# Editing an antibody against diadenosine hexaphosphate hydrolase

The target is diadenosine hexaphosphate hydrolase from Alphaproteobacteria: MTNTMKRAWAEFVQPILRRPPEMQVAALCYRVTPKAEKQVLLITSRGTGRWIVPKGWPMDGKKAAEAALQEAWEEAGVTDCAAIEGHVGSYAYDKHLDHGYDAPVEVEVFKVRVKQLADIYPEHDQRTRRWVSPADAAEMVQEPGLKTILLEM

The starting antibody Fv, numbered sequentially along each chain: VH: EVQLLESGGGLVQPGGSLRLSCAASGFNLEYVVMAWVRQAPGKGLEWVSRIQGKKGSGHYADSVKGRFTISRDNSKNTLYLQMNSLRAEDTAVYYCAGGPDYTGSGINSIDSFYFNHWGQGTLVTVSS VL: DIQMTQSPSSLSASVGDRVTITCRASQSIVRFVAWYQQKPGKAPKLLIYKASDLQTGVPSRFSGSGSGTEFSLTISGLQPDDFATYYCQQDFGIPETFGQGTKVEIK

Modelled complex:
């Protein structure tokens, strides 16, 4: 099957016959500075080094928001002092698979107010993290739906 | 106030090794991004390596990965660059550089990767 | 890696002149640009960060502007102390790459 045929299958046939997109959860971690300015926490992806929000797959025995907070701990060092403030939206991206196919992924986003960051956390030596304004964050991330969520903060 | 002082440069043959040191005073280097930046004679600045966080996670330019190791000793407030398998193209002045400390940011987090503190540099010459 | 391309590579100017140095990034880096001054035999000195924020102790005749892929450093009213080489640096991605430098010389 050529790349052109694979693309046509993915664009026109697979959506008609397709299973639901795979689901991930994400934590939109933010703080309010002493000057009352919101900043969001971005991290680099391990593979490409792109700026993203902490995210991952659902976890057995956890609600979606609890899994998002767990990912924020593992990937960004957000401690359990943080407050989950609820679901704020979703965005989609295509996960690049072997054989040239893309699989759709829906990411459910939960707003998390950060009280404290740890300096040592599970992935601290694999990722860089950064506080940025929501407007800057929207320019730094690639996914249009995530840009929209960041701009509405 | 803040001072960075490099040492350990010198003349070495290709394939040799050197260890550079950078003594820091006036701040705790554990809480800032520290880096090595080099400048070949007559050339521009080139980022070499950085270290950040309490565990001291190192990041490297592709040109030095596998040959150079950045580290620090927090008790001596000193940054190091171990350089192995040296090549002629590693000939440069090596600067120790540091970013803004986290005390101005509130929550313990790094929000900047520019360098506002620099040492005077130490020359490494790799020549037969 | 993100490439930072400066122009011009050198320029000649007189005391009192207004000079502008530009820096182009190979992809959008938002506002994450720093500018450094370096004199012969000396370490670089930070002038500007976040594209337009002036570092403490730097004279106000230095200014920065730009966003996305195009950035400028401007010196208004060039002084004898300003003859040096200037570097831009992106601090958006890893590695934190530098431009090749712009030498500002006395005419």
């Amino acid at each position: 099957m050529t790349n052109t045929m694979k693309r046509a299958w993915a664009e026109f046939v697979q959506p008609i016959l397709r299973r639901p997109p795979e689901m991930q959860v994400a934590a939109l971690c933010y703080r309010v500075t002493p000057k009352a300015e919101k900043q969001v926490l971005l991290i680099t992806s391990r593979g490409t080094g792109r700026w993203i929000v902490p995210k991952g797959w659902p976890m057995d025995g956890k609600k979606a928001a609890e899994a998002a907070l767990q990912e924020a701990w593992e990937e960004a060092g957000v401690t359990d002092c943080a407050a989950i403030e609820g679901h704020v939206g979703s965005y989609a991206y295509d996960k690049h698979l072997d054989h040239g196919y893309d699989a759709p992924v829906e990411v459910e986003v939960f707003k998390v107010r950060v009280k404290q960051l740890a300096d040592i956390y599970p992935e601290h030596d694999q990722r860089t993290r950064r506080w940025v304004s929501p407007a800057d964050a929207a320019e730094m991330v690639q996914e249009p739906g995530l840009k929209t969520i960041l701009l509405e903060m | 106030e803040v001072q960075l002082l490099e040492s350990g440069g010198g003349l070495v043959q290709p394939g040799g090794s050197l260890r550079l040191s950078c003594a820091a005073s006036g701040f705790n280097l554990e809480y800032v991004v520290m880096a090595w930046v080099r400048q070949a004679p007559g050339k521009g600045l080139e980022w070499v390596s950085r270290i950040q966080g309490k565990k001291g996670s190192g990041h490297y330019a592709d040109s030095v990965k596998g040959r150079f190791t950045i580290s620090r000793d927090n008790s001596k407030n000193t940054l190091y660059l171990q350089m192995n398998s040296l090549r002629a193209e590693d000939t440069a002045v090596y600067y120790c550089a540091g970013g803004p400390d986290y005390t101005g940011s509130g929550i313990n987090s790094i929000d900047s990767f520019y360098f506002n503190h620099w040492g005077q540099g130490t020359l490494v010459t790799v020549s037969s | 890696d993100i490439q930072m391309t400066q122009s011009p590579s050198s320029l000649s100017a007189s005391v009192g002149d207004r000079v502008t140095i530009t820096c182009r990034a190979s992809q959008s880096i938002v506002r994450f640009v720093a500018w450094y001054q370096q004199k012969p035999g000396k370490a670089p000195k930070l002038l500007i960060y976040k594209a337009s924020d002036l570092q403490t102790g730097v004279p106000s005749r230095f200014s920065g502007s730009g966003s996305g892929t195009e950035f400028s450093l401007t010196i208004s009213g060039l002084q004898p102390d300003d003859f040096a080489t200037y570097y831009c640096q992106q601090d958006f991605g890893i590695p934190e790459t530098f431009g090749q430098g712009t030498k500002v010389e006395i005419k």

All structures and binding effects here are computed by a model, not measured.

## Heavy-chain S105D + I110L

What happens if CDR-H3 takes an acid at Ser105 and a leucine at Ile110? The starting design has no reliable pose, so neither has a known partner.

The pair is predicted to be neutral. The model still cannot place the antibody, and the starting design stays.

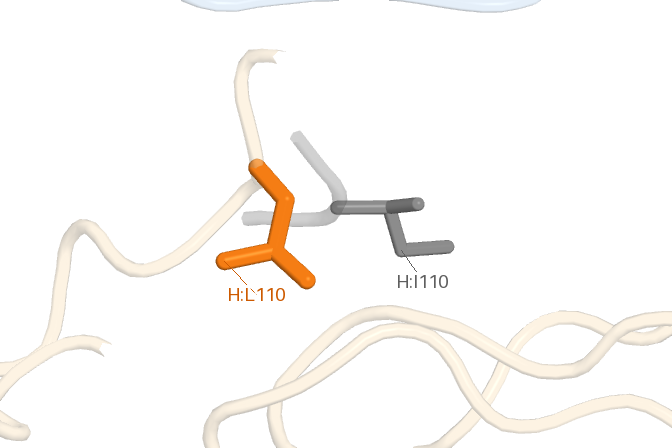
Heavy-chain I110L, with no target residue near enough to draw; close-ups show old side chains in gray, new ones in orange and target residues in blue. Each close-up shows one of several predicted models, with close polar atoms joined by dashes; the text goes by what most predictions agree on, which may be fewer bonds.

## Light-chain F92Y

Can one hydroxyl matter? This edit adds it to Phe92 in CDR-L3, which likewise has no known partner.

The result is a predicted gain, and F92Y is carried forward. A pose emerges with Tyr92 against the target's Trp51 and Met140. An aromatic ring suits those large nonpolar neighbors, but phenylalanine has one too, so the contacts leave the hydroxyl's role unexplained.

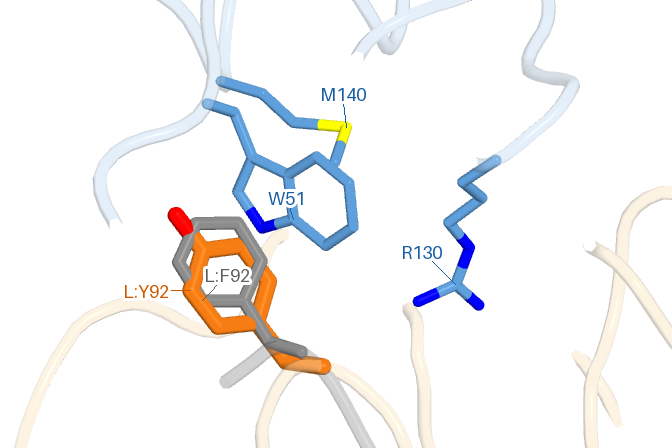
Light-chain F92Y with target Trp51, Arg130 and Met140.

## Heavy-chain K54R + S105D

Lys54 in CDR-H2 rests against the target's Asp119, while Ser105 has no lasting contact. What do arginine and aspartate do in their places?

Predicted affinity is higher, and both edits stay. Arg54 makes a backbone hydrogen bond to Asp119, and Asp105 forms a salt bridge with the target's Arg31. Charge matching may help, though neither edit can be credited separately.

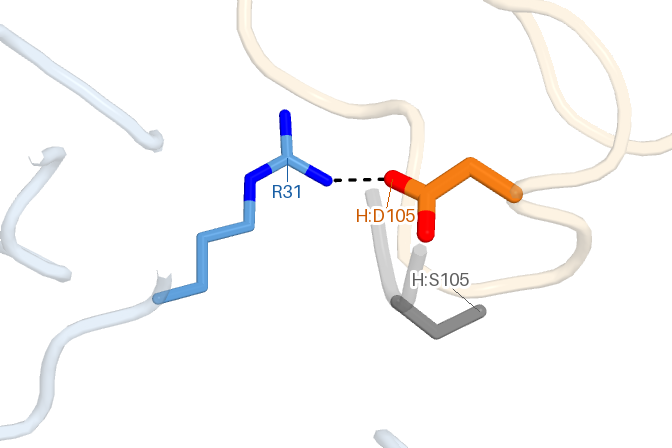
Heavy-chain S105D with target Arg31, the old binder overlaid on the new pose.

## Heavy-chain K55S + D111S

Lys55 in CDR-H2 makes a backbone hydrogen bond to the target's Asp119 and touches Ile120. Asp111 in CDR-H3 lies against the target's Trp131. How does the design fare with serine at both?

The pair is predicted to boost binding greatly, and this becomes the best design so far. Ser55 meets His124, while Ser111 keeps Trp131 and adds a backbone hydrogen bond to Arg130. Light-chain Lys50 also gains a salt bridge with the target's Asp136. Small, uncharged side chains may let the loops settle closer, but their separate contributions are unknown.

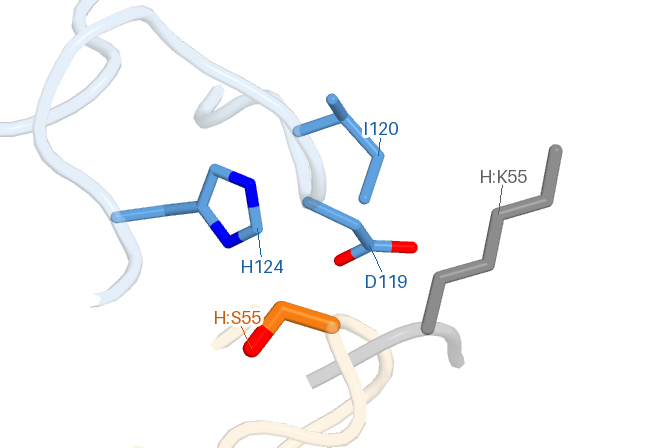
Heavy-chain K55S with target Asp119, Ile120 and His124.

## Light-chain I94S

Ile94 in CDR-L3 leans on the target's Thr128. Does it matter if it shrinks to serine?

Predicted affinity hardly moves, and the edit is not kept. Ser94 loses Thr128 and heavy-chain Phe113 loses the target's Trp51, while heavy-chain Asp105 picks up Pro34. These changes may offset one another.

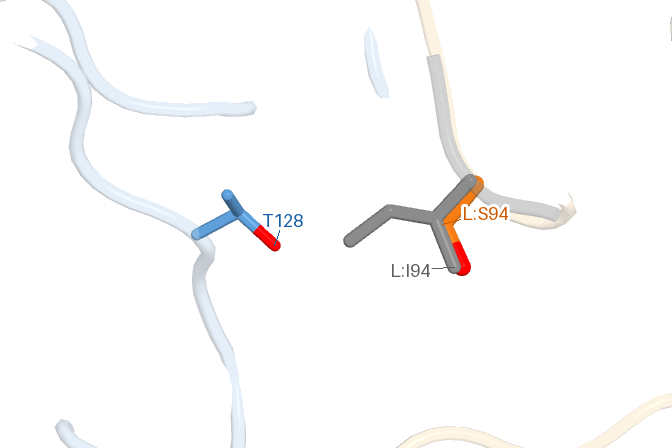
Light-chain I94S with target Thr128.

## Heavy-chain Q52D + S57L

In CDR-H2, Gln52 hydrogen-bonds to the backbone of the target's Arg129, and Ser57 grazes His124 and Asp125. What follows from aspartate and leucine here?

This candidate is less likely to bind, by the model, and is dropped. Leu57 sits against Asp125, but Asp52 holds nothing steadily. Heavy-chain Phe113 also loses Trp51 and Thr128, and light-chain Tyr92 loses its backbone bond to Trp51. Aspartate is shorter than glutamine and lacks its hydrogen-bond donor, which could explain the missing link to Arg129.

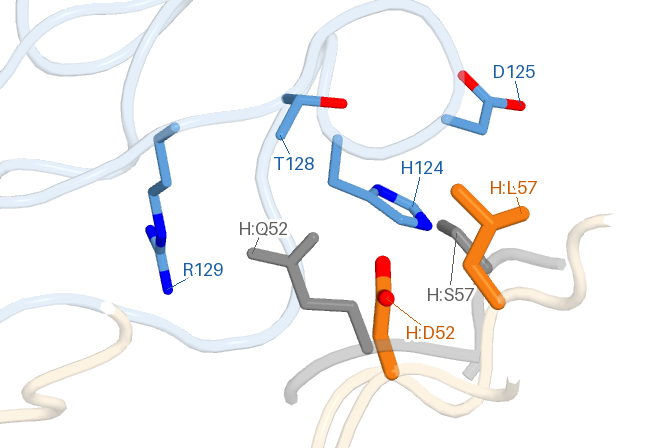
Heavy-chain Q52D + S57L with target His124, Asp125, Thr128 and Arg129.

## Heavy-chain S57L

What does leucine do alone, replacing the serine that brushes the target's His124 and Asp125?

It is predicted to be neutral and is not kept. Leu57 again meets Asp125, a charged partner with little to offer a nonpolar side chain. This points to Q52D as the likely cause of the previous loss.

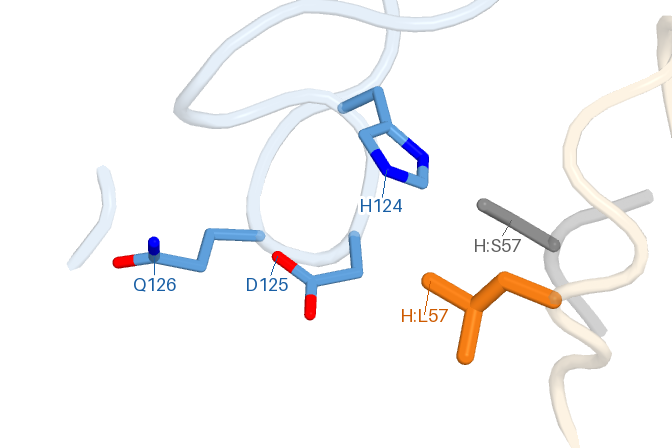
Heavy-chain S57L with target His124, Asp125 and Gln126.

## Heavy-chain Y102D + I107L

In CDR-H3, Tyr102 has no stable partner, whereas Ile107 nestles against the target's Arg31, Leu117 and Trp131. How do aspartate and leucine compare?

The model predicts essentially no change, so neither is adopted. Neither new residue holds the target steadily, although heavy-chain Asp105 gains Pro34. The loop may rearrange enough to compensate for the lost packing.

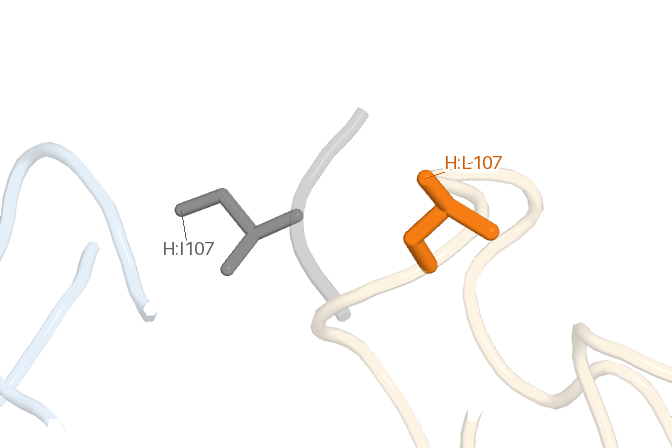
Heavy-chain I107L, the old binder overlaid on the new pose, with no target residue near enough to draw.

## Heavy-chain E30R + I110L

Glu30 in CDR-H1 makes no lasting contact, and Ile110 shares a backbone-to-backbone hydrogen bond with the target's Trp131. What comes of reversing the first one's charge and reshaping the second?

Predicted affinity is about level, and the best design so far stands. Arg30 forms a salt bridge with Asp119, but Leu110 only skims Arg129, Arg130 and Trp131. The new bridge may make up for the lost backbone bond.

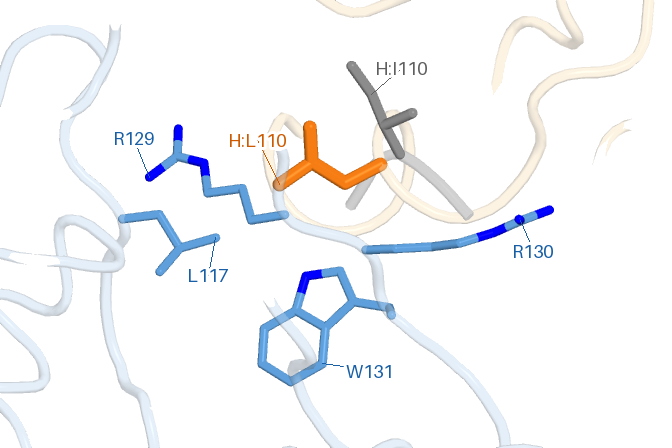
Heavy-chain I110L with target Leu117, Arg129, Arg130 and Trp131.

## Light-chain Q55E

Gln55 in CDR-L2 has no steady hold on the target. Does a negative charge here make a difference?

The edit is predicted to be neutral and is left behind. Glu55 finds no partner either, so its charge probably has little to act on.

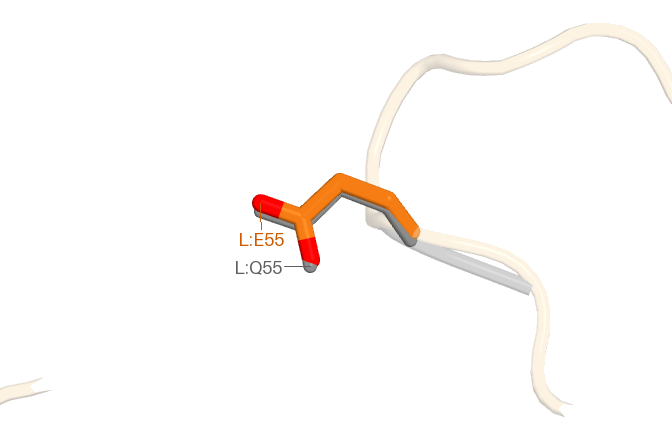
Light-chain Q55E, with no target residue near enough to draw.

## Light-chain V30F

Val30 in CDR-L1 sits against Glu139 on a target helix. What does a phenylalanine ring do there?

It brings a large predicted loss and is discarded. Phe30 reaches both Asp136 and Glu139, but light-chain Phe32 loses Asp136. Heavy-chain Ile110 loses its backbone bond to Trp131, and heavy-chain Phe113 loses Trp51. The extra bulk probably shifts the whole antibody, so a local contact comes at the expense of distant ones.

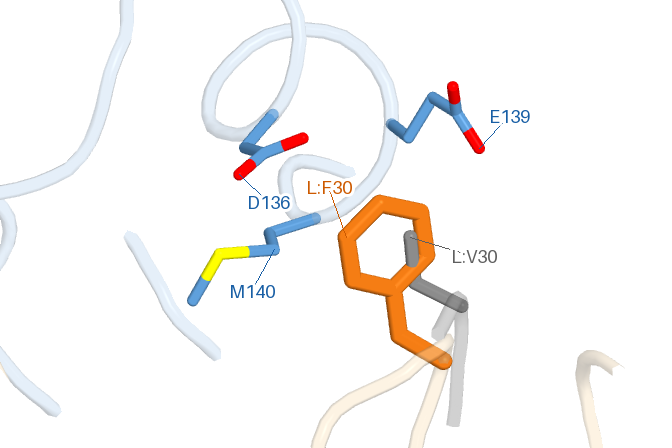
Light-chain V30F with target Asp136, Glu139 and Met140.

## Heavy-chain I107L + S109T

Ile107 contacts the target's Arg31, Leu117 and Trp131, while nearby Ser109 just brushes Arg31 and Trp131. What if they become leucine and threonine?

The pair is predicted to diminish binding and is set aside. Thr109 hydrogen-bonds to Arg31 and presses against it and Trp131. Leu107 keeps Arg31 but trades Leu117 and Trp131 for Lys115. Since I107L was tolerated alongside Y102D, threonine or this particular combination may distort the loop, but the contacts do not settle which.

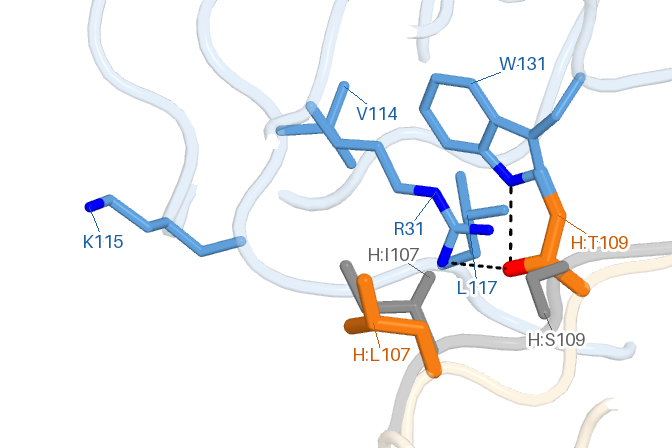
Heavy-chain I107L + S109T with target Arg31, Val114, Lys115, Leu117 and Trp131.

## Heavy-chain F113D + light-chain R31N

Heavy-chain Phe113 in CDR-H3 lies against the target's Trp51, Thr128 and Arg130. Light-chain Arg31 in CDR-L1 forms salt bridges with the target's Asp136 and Glu139. How do aspartate and asparagine serve in these roles?

Predicted affinity is far lower, and the candidate is dropped. No reliable pose remains. Aspartate cannot supply a ring's packing, and asparagine has no charge to pair with the acids, so either edit could be responsible.

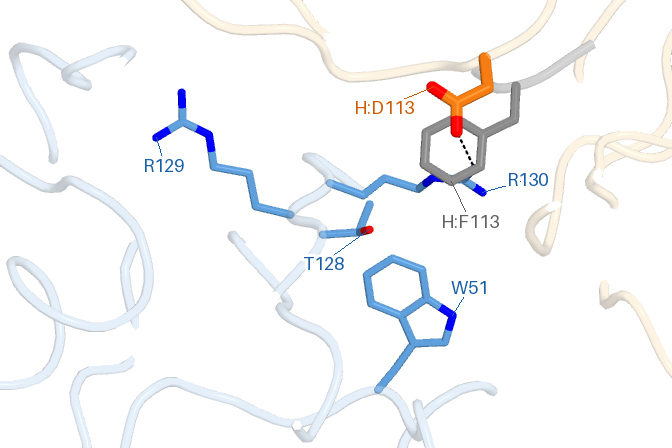
Heavy-chain F113D with target Trp51, Thr128, Arg129 and Arg130.

## Heavy-chain F113D + light-chain V30K

What if the same edit to Phe113, the ring beside the target's Trp51, comes with lysine at light-chain Val30, which touches the target's Glu139?

The pair is predicted to be strongly deleterious and is not kept. Again the model cannot place the antibody, even though lysine might seem to complement Glu139. F113D is the shared suspect, but it is never tested alone, and the V30F result suggests that position 30 is sensitive too.

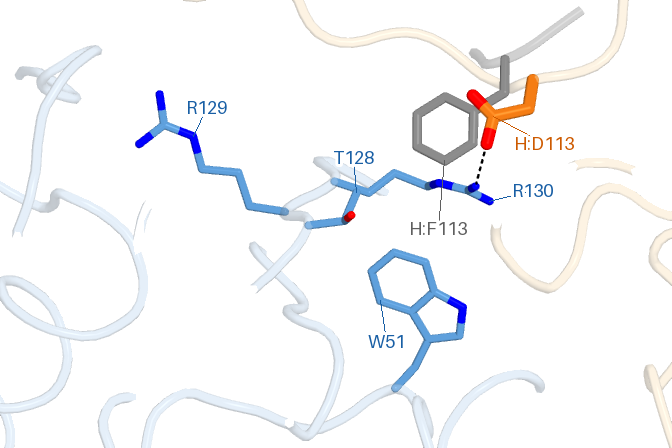
Heavy-chain F113D with target Trp51, Thr128, Arg129 and Arg130.

## Light-chain F32G + Y92M

Phe32 in CDR-L1 covers the target's Arg130, Asp136 and Met140. Tyr92 rests on Trp51 and Met140, with backbone hydrogen bonds to Trp51 and Arg130. What happens with glycine and methionine instead?

By the model, this candidate is much less likely to bind, and it is discarded. It has no dependable pose. Glycine leaves a gap and methionine lacks a flat, rigid face, so together they probably dismantle the packing around Met140.

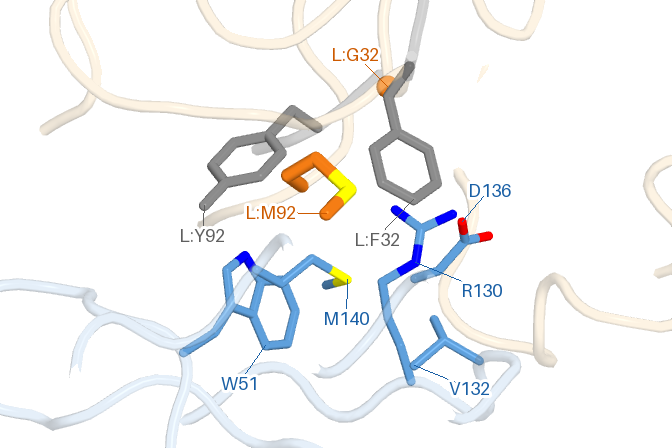
Light-chain F32G + Y92M with target Trp51, Arg130, Val132, Asp136 and Met140.

## Heavy-chain R54T

In the best design so far, Arg54 lies against the target's Asp119 and forms a salt bridge with it. How does threonine compare?

Predicted affinity is about the same, and arginine stays. Thr54 keeps the contact and hydrogen-bonds to Asp119, suggesting that a polar partner is enough here.

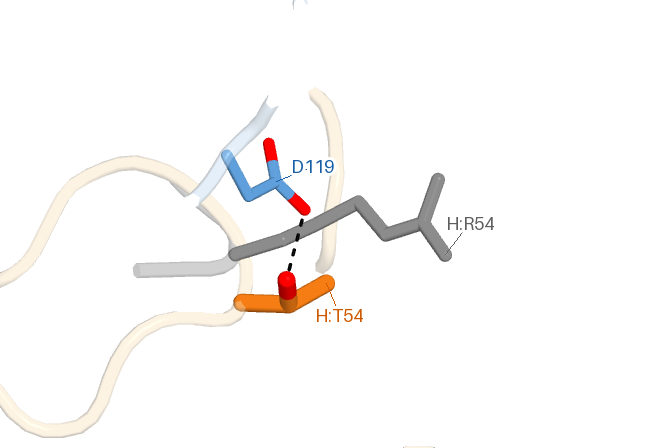
Heavy-chain R54T with target Asp119.

## What this target wants from a binder

The best design overall carries light-chain F92Y and heavy-chain K54R + K55S + S105D + D111S. It has a confident modelled interface and far higher predicted affinity than the start.

Its sequence is: VH: EVQLLESGGGLVQPGGSLRLSCAASGFNLEYVVMAWVRQAPGKGLEWVSRIQGRSGSGHYADSVKGRFTISRDNSKNTLYLQMNSLRAEDTAVYYCAGGPDYTGDGINSISSFYFNHWGQGTLVTVSS VL: DIQMTQSPSSLSASVGDRVTITCRASQSIVRFVAWYQQKPGKAPKLLIYKASDLQTGVPSRFSGSGSGTEFSLTISGLQPDDFATYYCQQDYGIPETFGQGTKVEIK

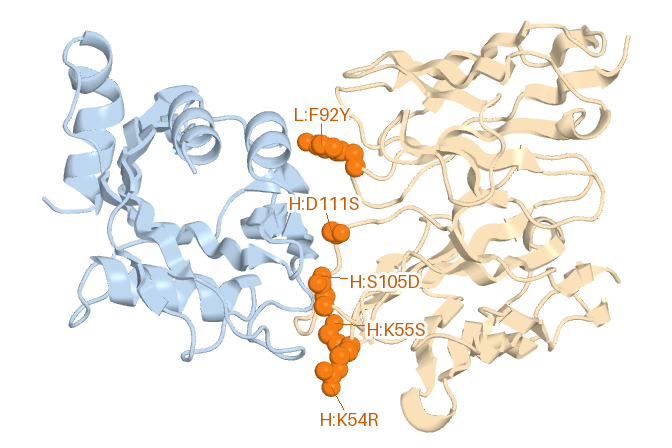
The whole final complex, with the target in pale blue, the binder in pale orange and side chains that differ from the start as orange spheres.

The predictions favor aromatic rings at heavy-chain 113 and light-chain 32 and 92, covering the target's Trp51, Arg130 and Met140. They also favor hydrogen bonds along the target strand from Arg129 to Trp131, supplied by heavy-chain Gln52 and by backbone bonds at heavy-chain 108, 110 and 111. Serines at heavy-chain 55 and 111 are favored as a pair.

In the model, complementary charges surround this core. Light-chain Arg31 and Lys50 face the acidic helix bearing Asp136 and Glu139, and light-chain Asp91 pairs with Arg130. The target's Asp119 accepts either arginine or threonine at heavy-chain 54.

The predictions argue against bulk at light-chain 30, aspartate at heavy-chain 52, leucine and threonine together at heavy-chain 107 and 109, and combinations that remove the core rings. A new contact is not enough by itself: it seems to help only when the rest of the interface stays seated.